Student: The target is an Lrp/AsnC family transcriptional regulator from the Stenosarchaea group, possibly just one domain: MTVAYVLCVVSSGTEKETLDKLSQYDGVTDSFIVYGEYDIVLKIEVDSTDELRKFMTDVVRNIPAIERTTTLITI

The starting binder is a nanobody: EVQLVESGGGLVQAGGSLRLSCAASGFTSEIFMTTWYRQAPGKEREWVAAILSNGGIMYADSVKGRFTISRDNSKNTVYLQMNSLKPEDTAVYYCNVLERIGEGHLNAYWGQGTQVTVSS

The predicted pose of the binder on its target:
């Protein structure tokens, strides 16, 4: 079990749409709109770091509105 | 008014230790996550360590085994114990707080930063 938090910066005005898309994936167990800096925080729970990498490449990188991400993996 | 005040920075020789503090005040809601970031001159700001309200802890690979994040809830303060310091740890260290303000909503706050300088 790998638990990670992904902090996303997205294109202006796309915050809710992007969060709604991301929230549909099974590994996303929580999602947050952030005010101030960053736009979205995701809580990701997956079986392994390999599955986390696959989620990042197959889902997150295929959403053009997501401009930058920072991934924090819990210990 | 919400305030985050970093302290504990200074000049230290390589191999030395420093303890940074992030004192939070004025928050009326749960602090969901506190993260230490650092920014060296000419570089992008990078995360270092984070602690969650539930006690979960995260470290960047570059600091694992050398840095320890902890929290004292009675003082509403998060600490970063930095051991075995290297010149490449030289940076301004910033504390970031994500405050939970409702279901699915967080506010982000930043401190002013504290300088850490590690001489060789």
């Amino acid at each position: 079990m790998t638990v990670a938090y992904v902090l996303c910066v997205v294109s202006s005005g796309t915050e809710k749409e992007t969060l709604d898309k991301l929230s549909q994936y099974d590994g996303v167990t929580d999602s947050f709109i952030v005010y101030g800096e960053y736009d979205i925080v995701l809580k990701i729970e997956v079986d392994s770091t390999d599955e986390l990498r696959k989620f990042m490449t197959d889902v997150v990188r295929n959403i053009p509105a997501i401009e930058r991400t920072t991934t924090l993996i819990t210990i | 008014e919400v305030q985050l005040v970093e302290s504990g920075g200074g000049l230290v020789q390589a191999g030395g230790s420093l303890r940074l503090s992030c004192a939070a005040s004025g928050f009326t809601s749960e602090i969901f996550m506190t993260t230490w970031y650092r920014q060296a001159p000419g570089k992008e700001r990078e995360w270092v360590a984070a602690i969650l309200s539930n006690g979960g802890i995260m470290y960047a690979d570059s600091v694992k085994g050398r840095f320890t994040i902890s929290r004292d809830n009675s003082k509403n303060t998060v600490y970063l114990q930095m051991n075995s310091l290297k010149p490449e740890d030289t940076a301004v260290y910033y504390c970031n707080v994500l405050e939970r303000i409702g279901e699915g909503h967080l506010n982000a706050y930043w401190g002013q930063g504290t300088q850490v300088t590690v001489s060789s």

How does it sit?

Tutor: Numbering each chain sequentially, the binder's CDR3 runs along the target's Ile33 to Tyr35 strand, making backbone hydrogen bonds. Binder Phe32, Met33 and Leu52 gather at target Tyr5, binder Trp47 and Met58 cover target Leu72, and binder Arg45 forms a salt bridge with target Glu37. All structures and binding effects here are computed predictions, not measurements.

Student: Rank Arg100Leu with His105Glu against the starting design: which binds more strongly?

Tutor: The mutant is predicted to be stronger. In CDR3, Leu100 packs on target Phe32, which arginine only grazed. Glu105 keeps histidine's hydrogen bond and packing with target Tyr35 but leaves target Ile33. Neither edit can take the credit alone, and both enter the parent sequence.

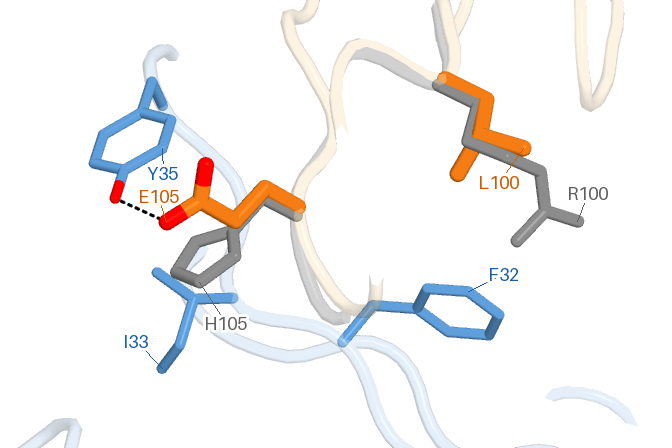
Arg100Leu and His105Glu beside target Phe32, Ile33 and Tyr35, with old side chains gray, new ones orange and target residues blue. Here and below, any dashes link polar atoms that lie close in one sampled model; only those that persist from model to model count as bonds in the text.

Student: Ala108Glu: good idea or bad idea for binding?

Tutor: Bad idea here; predicted binding drops sharply. This CDR3 position keeps its backbone bond to target Tyr35, while glutamate adds packing on target Gly36 and Glu37 and hydrogen bonds to the backbone of target Glu37 and Tyr38. Binder Tyr37 stops packing on target Tyr38, but the contacts hardly explain such a fall.

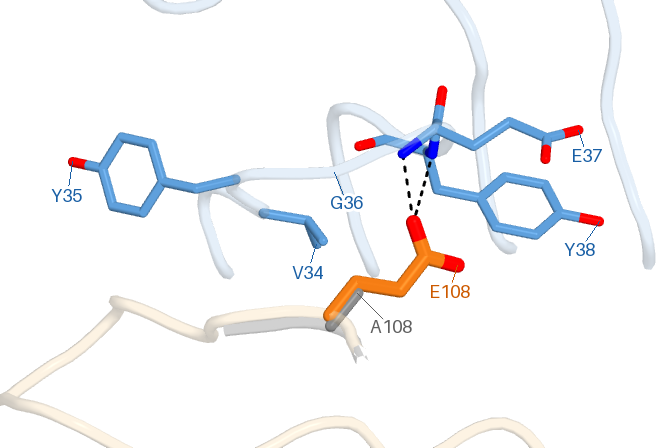
Ala108Glu beside target residues Val34 to Tyr38.

Student: What's the effect of Met58Leu with Ala108Glu?

Tutor: Positive, and strongly so in the prediction. CDR2's Leu58 keeps methionine's packing on target Tyr5, Leu72 and Ile73 but releases Thr74. Glu108 again bonds to the target loop's backbone. Binder Met33 gains target Leu72 and binder Trp47 bonds to target Thr71's backbone, while binder Tyr37 and Ile57 lose bonds.

Only Leu58 separates this mutant from the previous one, so perhaps the shorter, branched side chain seats the binder in a way that suits Glu108. Both edits join the parent sequence.

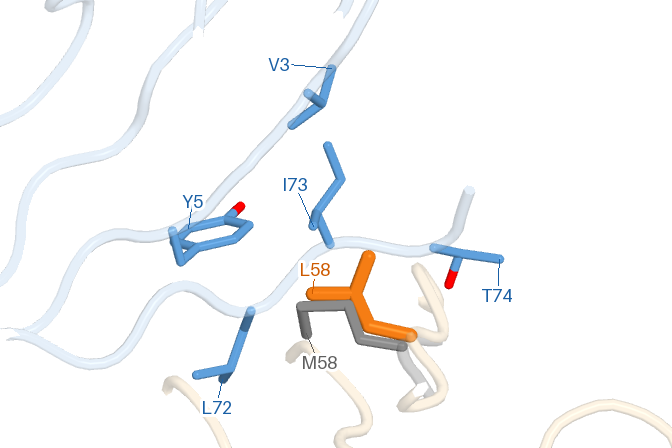
Met58Leu among target Val3, Tyr5, Leu72, Ile73 and Thr74.

Student: Does Ile101Val with Leu106Lys improve binding?

Tutor: No, predicted binding is far worse, and no reliable pose emerges. In the parent's CDR3, Ile101 rests on target Tyr35 and Leu106 on target Phe32, Val34 and Val41. A charge in that greasy patch is a plausible cause, though valine may contribute.

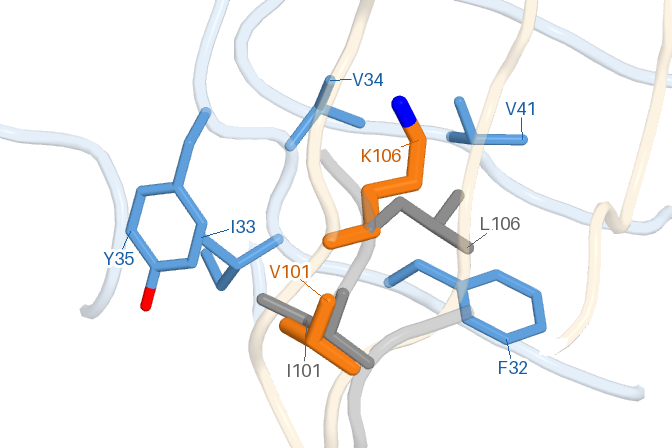
Ile101Val and Leu106Lys laid onto the earlier design's pose, near target Phe32 to Tyr35 and Val41.

Student: Before I put Leu100Arg on the order sheet, does it hurt binding?

Tutor: No, it is predicted to help. The restored arginine only brushes target Phe32, where leucine packed, and binder Glu108 gains packing on target Glu37. Arginine's charge may suit this acidic target, but the contacts don't settle it. The earlier paired gain may therefore have come from Glu105, though the background has changed. Arg100 returns to the parent sequence.

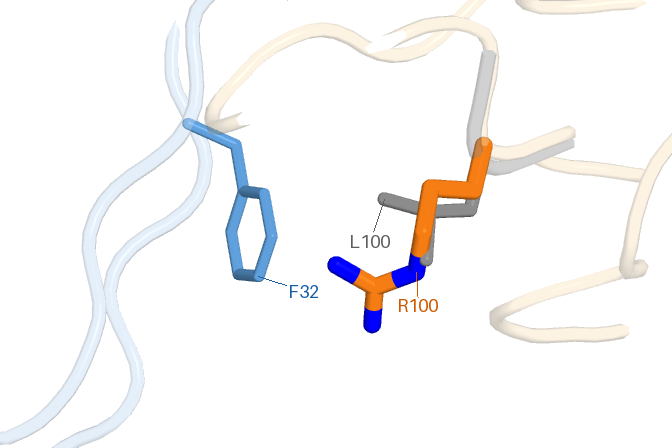
Leu100Arg beside target Phe32.

Student: If we introduced Leu52Asp, should we expect improvement?

Tutor: No, expect no meaningful change. This CDR2 position swaps packing on target Tyr5 for a hydrogen bond to it, and binder Leu58 loses target Leu72. Tyrosine offers both a ring and a hydroxyl, which may be why either partner serves. The parent sequence keeps leucine.

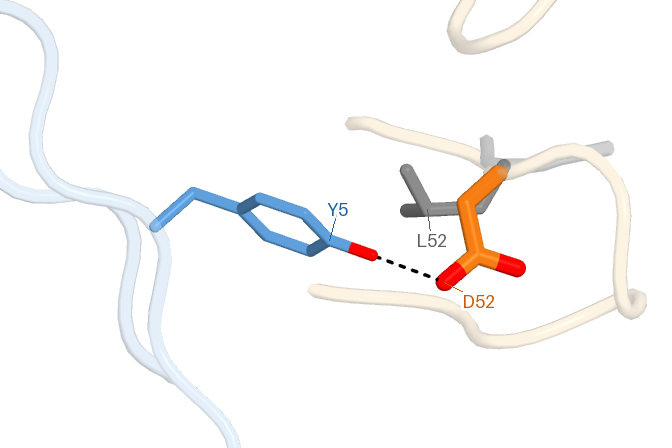
Leu52Asp beside target Tyr5.

Student: How does Ala50Tyr with Ile101Val rank against the parent sequence?

Tutor: The parent is predicted to bind far more strongly. CDR2's Ala50 scarcely reaches target Leu72. Tyrosine packs on it and on target Tyr5, but binder Leu58 loses both and binder Met33 loses Leu72, suggesting the ring displaces its neighbours. Meanwhile the shorter Val101 lets go of target Tyr35. Either could be costly.

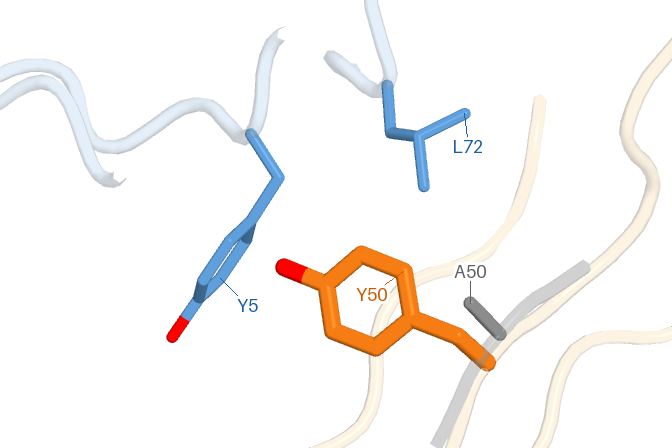
Ala50Tyr beside target Tyr5 and Leu72.

Student: Is Phe32Leu with Leu58Gly a good idea or a bad one?

Tutor: Bad; predicted binding plunges, and the binder adopts a different pose. CDR1's Phe32 lay against target Tyr5 and Phe32, whereas leucine just skims target Leu7 and Leu72. Gly58 gives up leucine's packing and only grazes target Ile33 and Val34. Shrinking both hydrophobic side chains probably leaves too little to hold the original orientation.

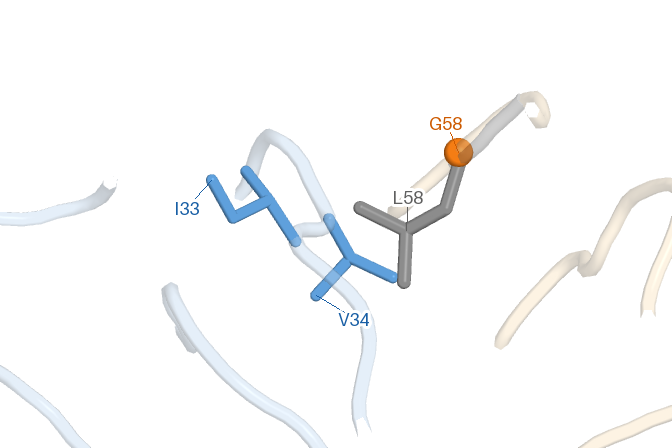
Leu58Gly near target Ile33 and Val34, with the old binder laid onto the new pose.

Student: What does Leu52Ile with Leu106Tyr do?

Tutor: Negative, heavily so in the prediction. There is no trustworthy pose in which to read new contacts. Binder Leu52 had touched target Tyr5, and binder Leu106 had packed on target Phe32 and Val34. Since position 52 tolerates aspartate, I suspect the tyrosine.

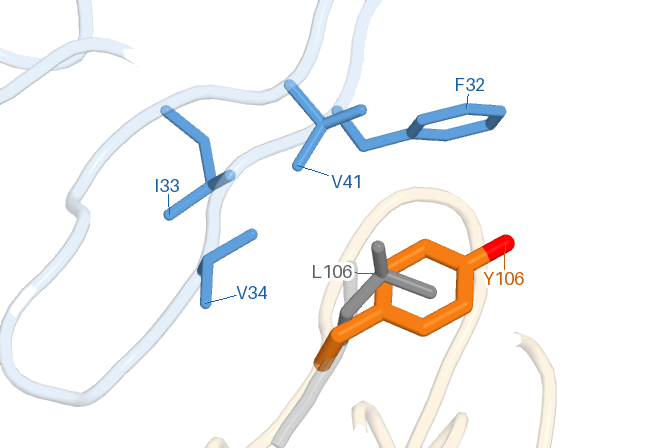
Leu106Tyr near target Phe32, Ile33, Val34 and Val41.

Student: Does Leu106Tyr alone improve binding?

Tutor: No, it makes predicted binding far worse, again without a dependable pose, so this edit suffices to do the damage. Binder Leu106 packs its side chain while its backbone bonds to target Ile33 and Tyr35. A long, rigid ring probably cannot fit without disturbing that pairing.

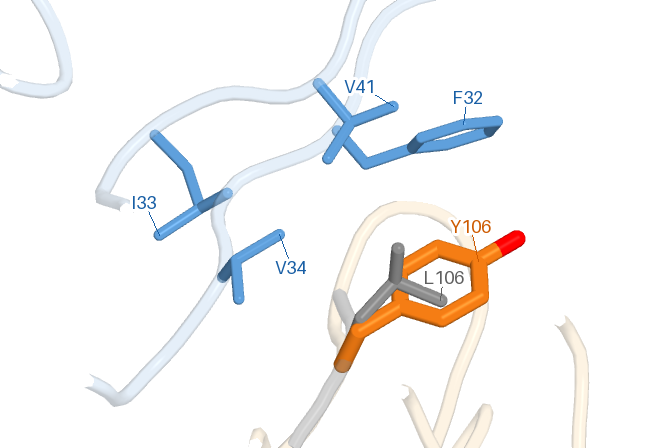
Leu106Tyr on its own, near target Phe32, Ile33, Val34 and Val41.

Student: Would Leu58Met with Leu106Ala hurt binding?

Tutor: Yes, predicted binding suffers. Ala106 keeps the backbone bonds but no longer packs on target Phe32 and Val34. Met58 regains target Thr74, while binder Met33 loses target Leu72 and binder Trp47 loses target Thr71 and Ile73. Binder Arg100 gains a salt bridge to target Asp30 and packing on target Phe32, apparently too little compensation.

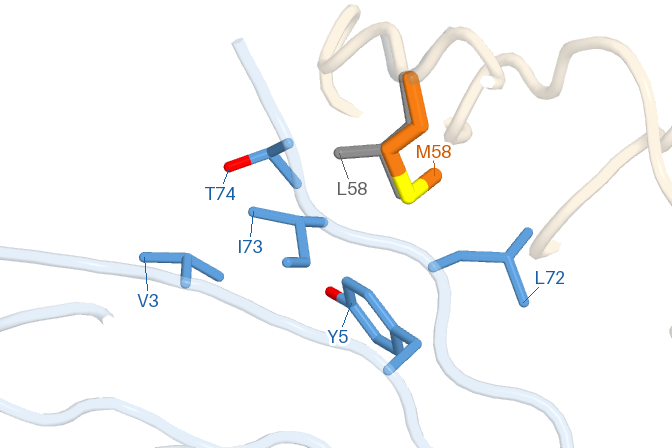
Leu58Met among target Val3, Tyr5, Leu72, Ile73 and Thr74.

Student: Should we expect improvement from Ala50Gly with Leu58Trp?

Tutor: No, expect a steep decline. Gly50 loses alanine's faint touch on target Leu72. Trp58 keeps leucine's partners, adding target Thr74 and a bond to target Leu72's backbone. Yet binder Tyr59 and Lys64 lose Thr74, and binder Trp47 loses target Ile73. The large ring may crowd them out, though glycine could also loosen CDR2.

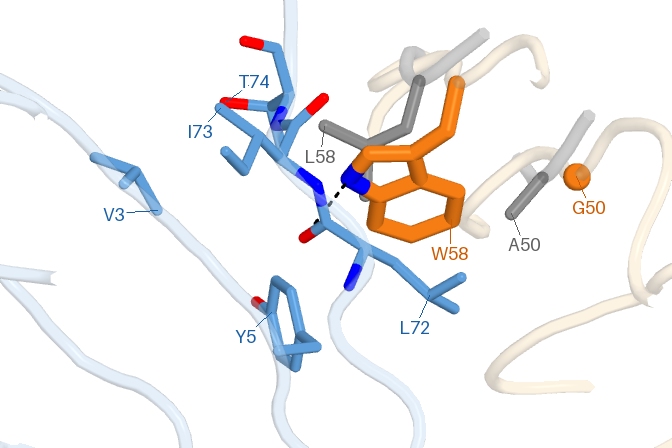
Ala50Gly and Leu58Trp near target Val3, Tyr5, Leu72, Ile73 and Thr74.

Student: Which binds more strongly, Phe32Val with Ile101Thr or the parent sequence?

Tutor: The parent, by a wide predicted margin. Binder Val32 loses phenylalanine's hold on target Tyr5 and Phe32, and binder Thr101 loses isoleucine's on target Tyr35. Both seem too short to reach those rings. Packing by binder Met33, Trp47 and Leu58 also shifts, and the edits' shares can't be separated.

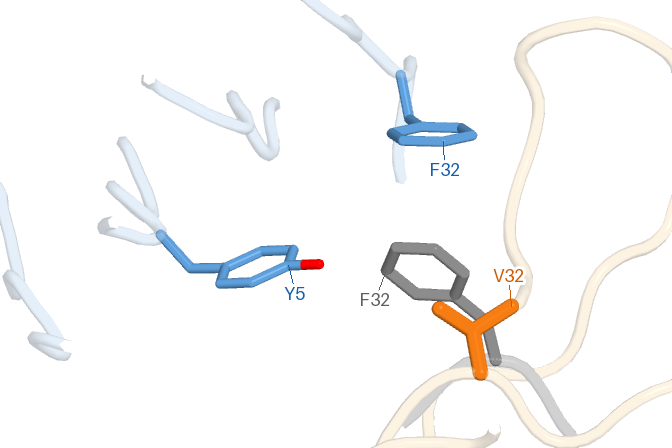
Phe32Val beside target Tyr5 and Phe32.

Student: Leu106Ala with Asn107Arg: good or bad for binding?

Tutor: Bad; predicted affinity falls a long way. Ala106 again keeps its backbone bonds and loses its packing on target Phe32 and Val34. Next door, Arg107 makes only the glancing contact with target Tyr35 that asparagine did. The lost packing is the visible cost, although arginine may add its own.

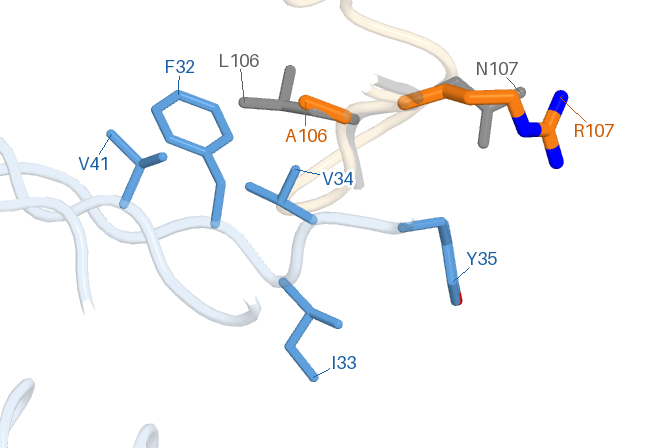
Leu106Ala and Asn107Arg near target Phe32 to Tyr35 and Val41.

Student: And the effect of Thr35Gln with Glu108Leu?

Tutor: Negative, with a large predicted loss. CDR1's Gln35, like threonine, hardly meets the target. Leu108 still packs on target Gly36 and Glu37, but its side chain cannot hydrogen-bond to the backbone of target Glu37 and Tyr38. Binder Trp47 and Leu58 also lose contacts. The missing bonds may matter, but glutamine isn't cleared.

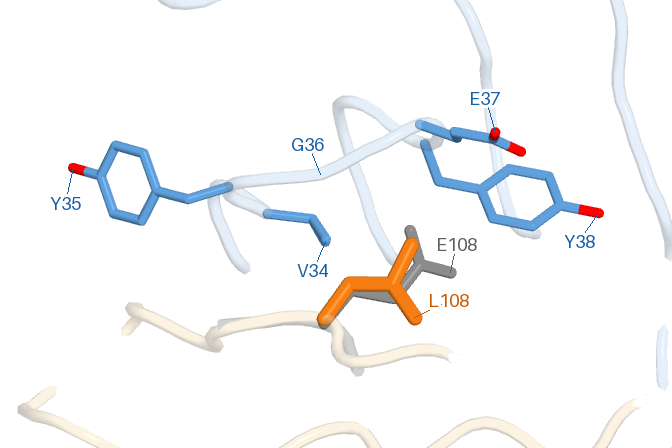
Glu108Leu beside target residues Val34 to Tyr38.

Student: Does Glu105Trp with Glu108Tyr improve binding?

Tutor: No, predicted binding is much worse. Binder Trp105 adds packing on target Ile33 but loses the hydrogen bond to target Tyr35. Binder Tyr108 spreads over target Val34 and Gly36 to Tyr38, without glutamate's side-chain bonds. Extra packing seems a poor substitute for those polar contacts.

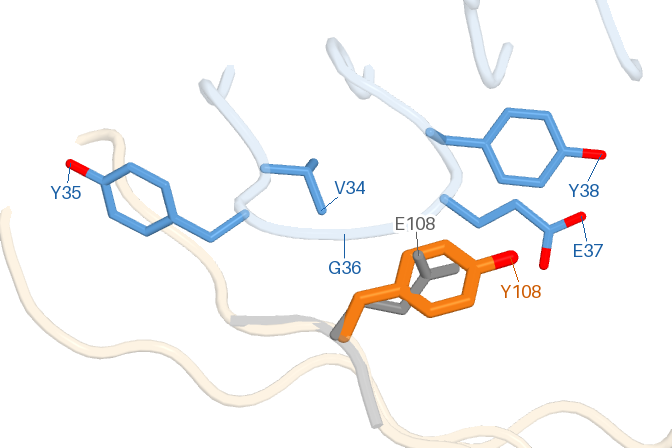
Glu108Tyr beside target residues Val34 to Tyr38.

Student: Before I order Phe32Gly, does it hurt binding?

Tutor: Yes, predicted binding suffers badly. Glycine has no lasting contact where the binder's ring lay against target Tyr5 and Phe32. As a lone edit, it shows the position matters, probably for aromatic packing, though glycine may also make CDR1 floppier.

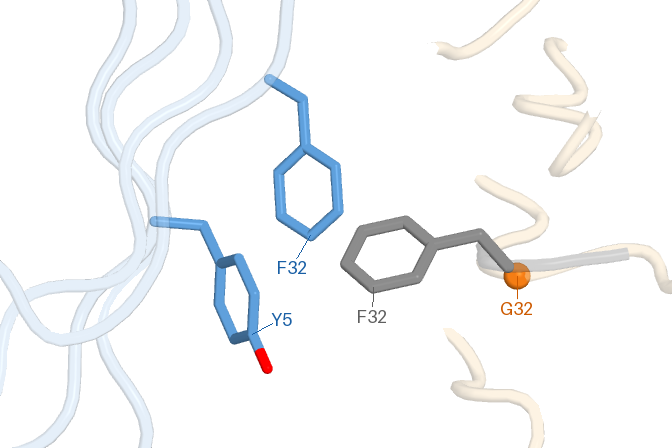
Phe32Gly beside target Tyr5 and Phe32.

Student: If we introduced only Glu108Tyr, should the binder improve?

Tutor: No, expect a large decline, with no convincing pose. Tyrosine did find a pose alongside binder Trp105, so simple exclusion by size is doubtful. Losing glutamate's bonds to the target's Glu37 and Tyr38 backbone is a plausible cause.

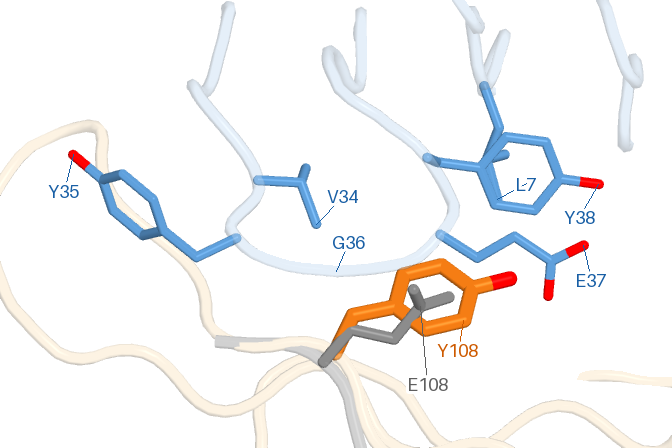
Glu108Tyr near target Leu7 and Val34 to Tyr38.

Student: Which design comes out best overall?

Tutor: The one carrying Met58Leu, His105Glu and Ala108Glu, predicted with a confident interface to bind far better than the start: EVQLVESGGGLVQAGGSLRLSCAASGFTSEIFMTTWYRQAPGKEREWVAAILSNGGILYADSVKGRFTISRDNSKNTVYLQMNSLKPEDTAVYYCNVLERIGEGELNEYWGQGTQVTVSS

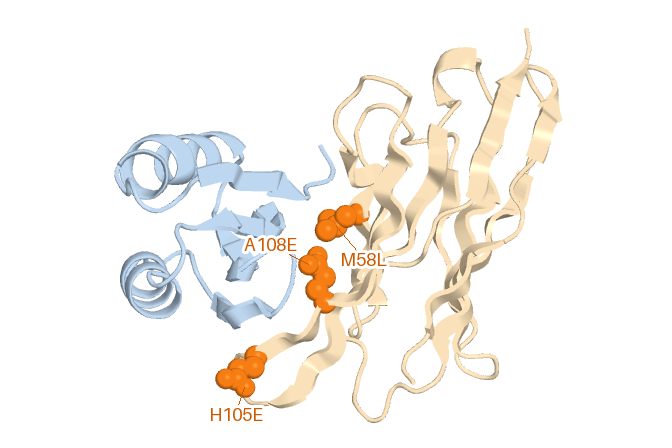
The final complex, target pale blue and binder pale orange, with side chains that differ from the start as orange spheres.

Student: So what does this target want from a binder?

Tutor: The predictions favor CDR3 paired with the target's Ile33 to Tyr35 backbone, with binder Leu106 on target Phe32 and Val34. They favor an aromatic ring at binder position 32 against target Tyr5 and Phe32, and leucine at binder position 58 against target Tyr5, Leu72 and Ile73. Binder Glu108 suits the target's Glu37 and Tyr38 backbone, but only with Leu58 present.

They also favor arginine over leucine at binder position 100 and, less certainly, binder Ile101 and Glu105 on target Tyr35. Binder position 52 accepts leucine or aspartate.

They argue against tyrosine at binder positions 106 and 108 and glycine at 32. Paired edits also caution against alanine or lysine at 106, shortening 101, and bulky rings at 50 or 58, where added contacts come at their neighbours' expense.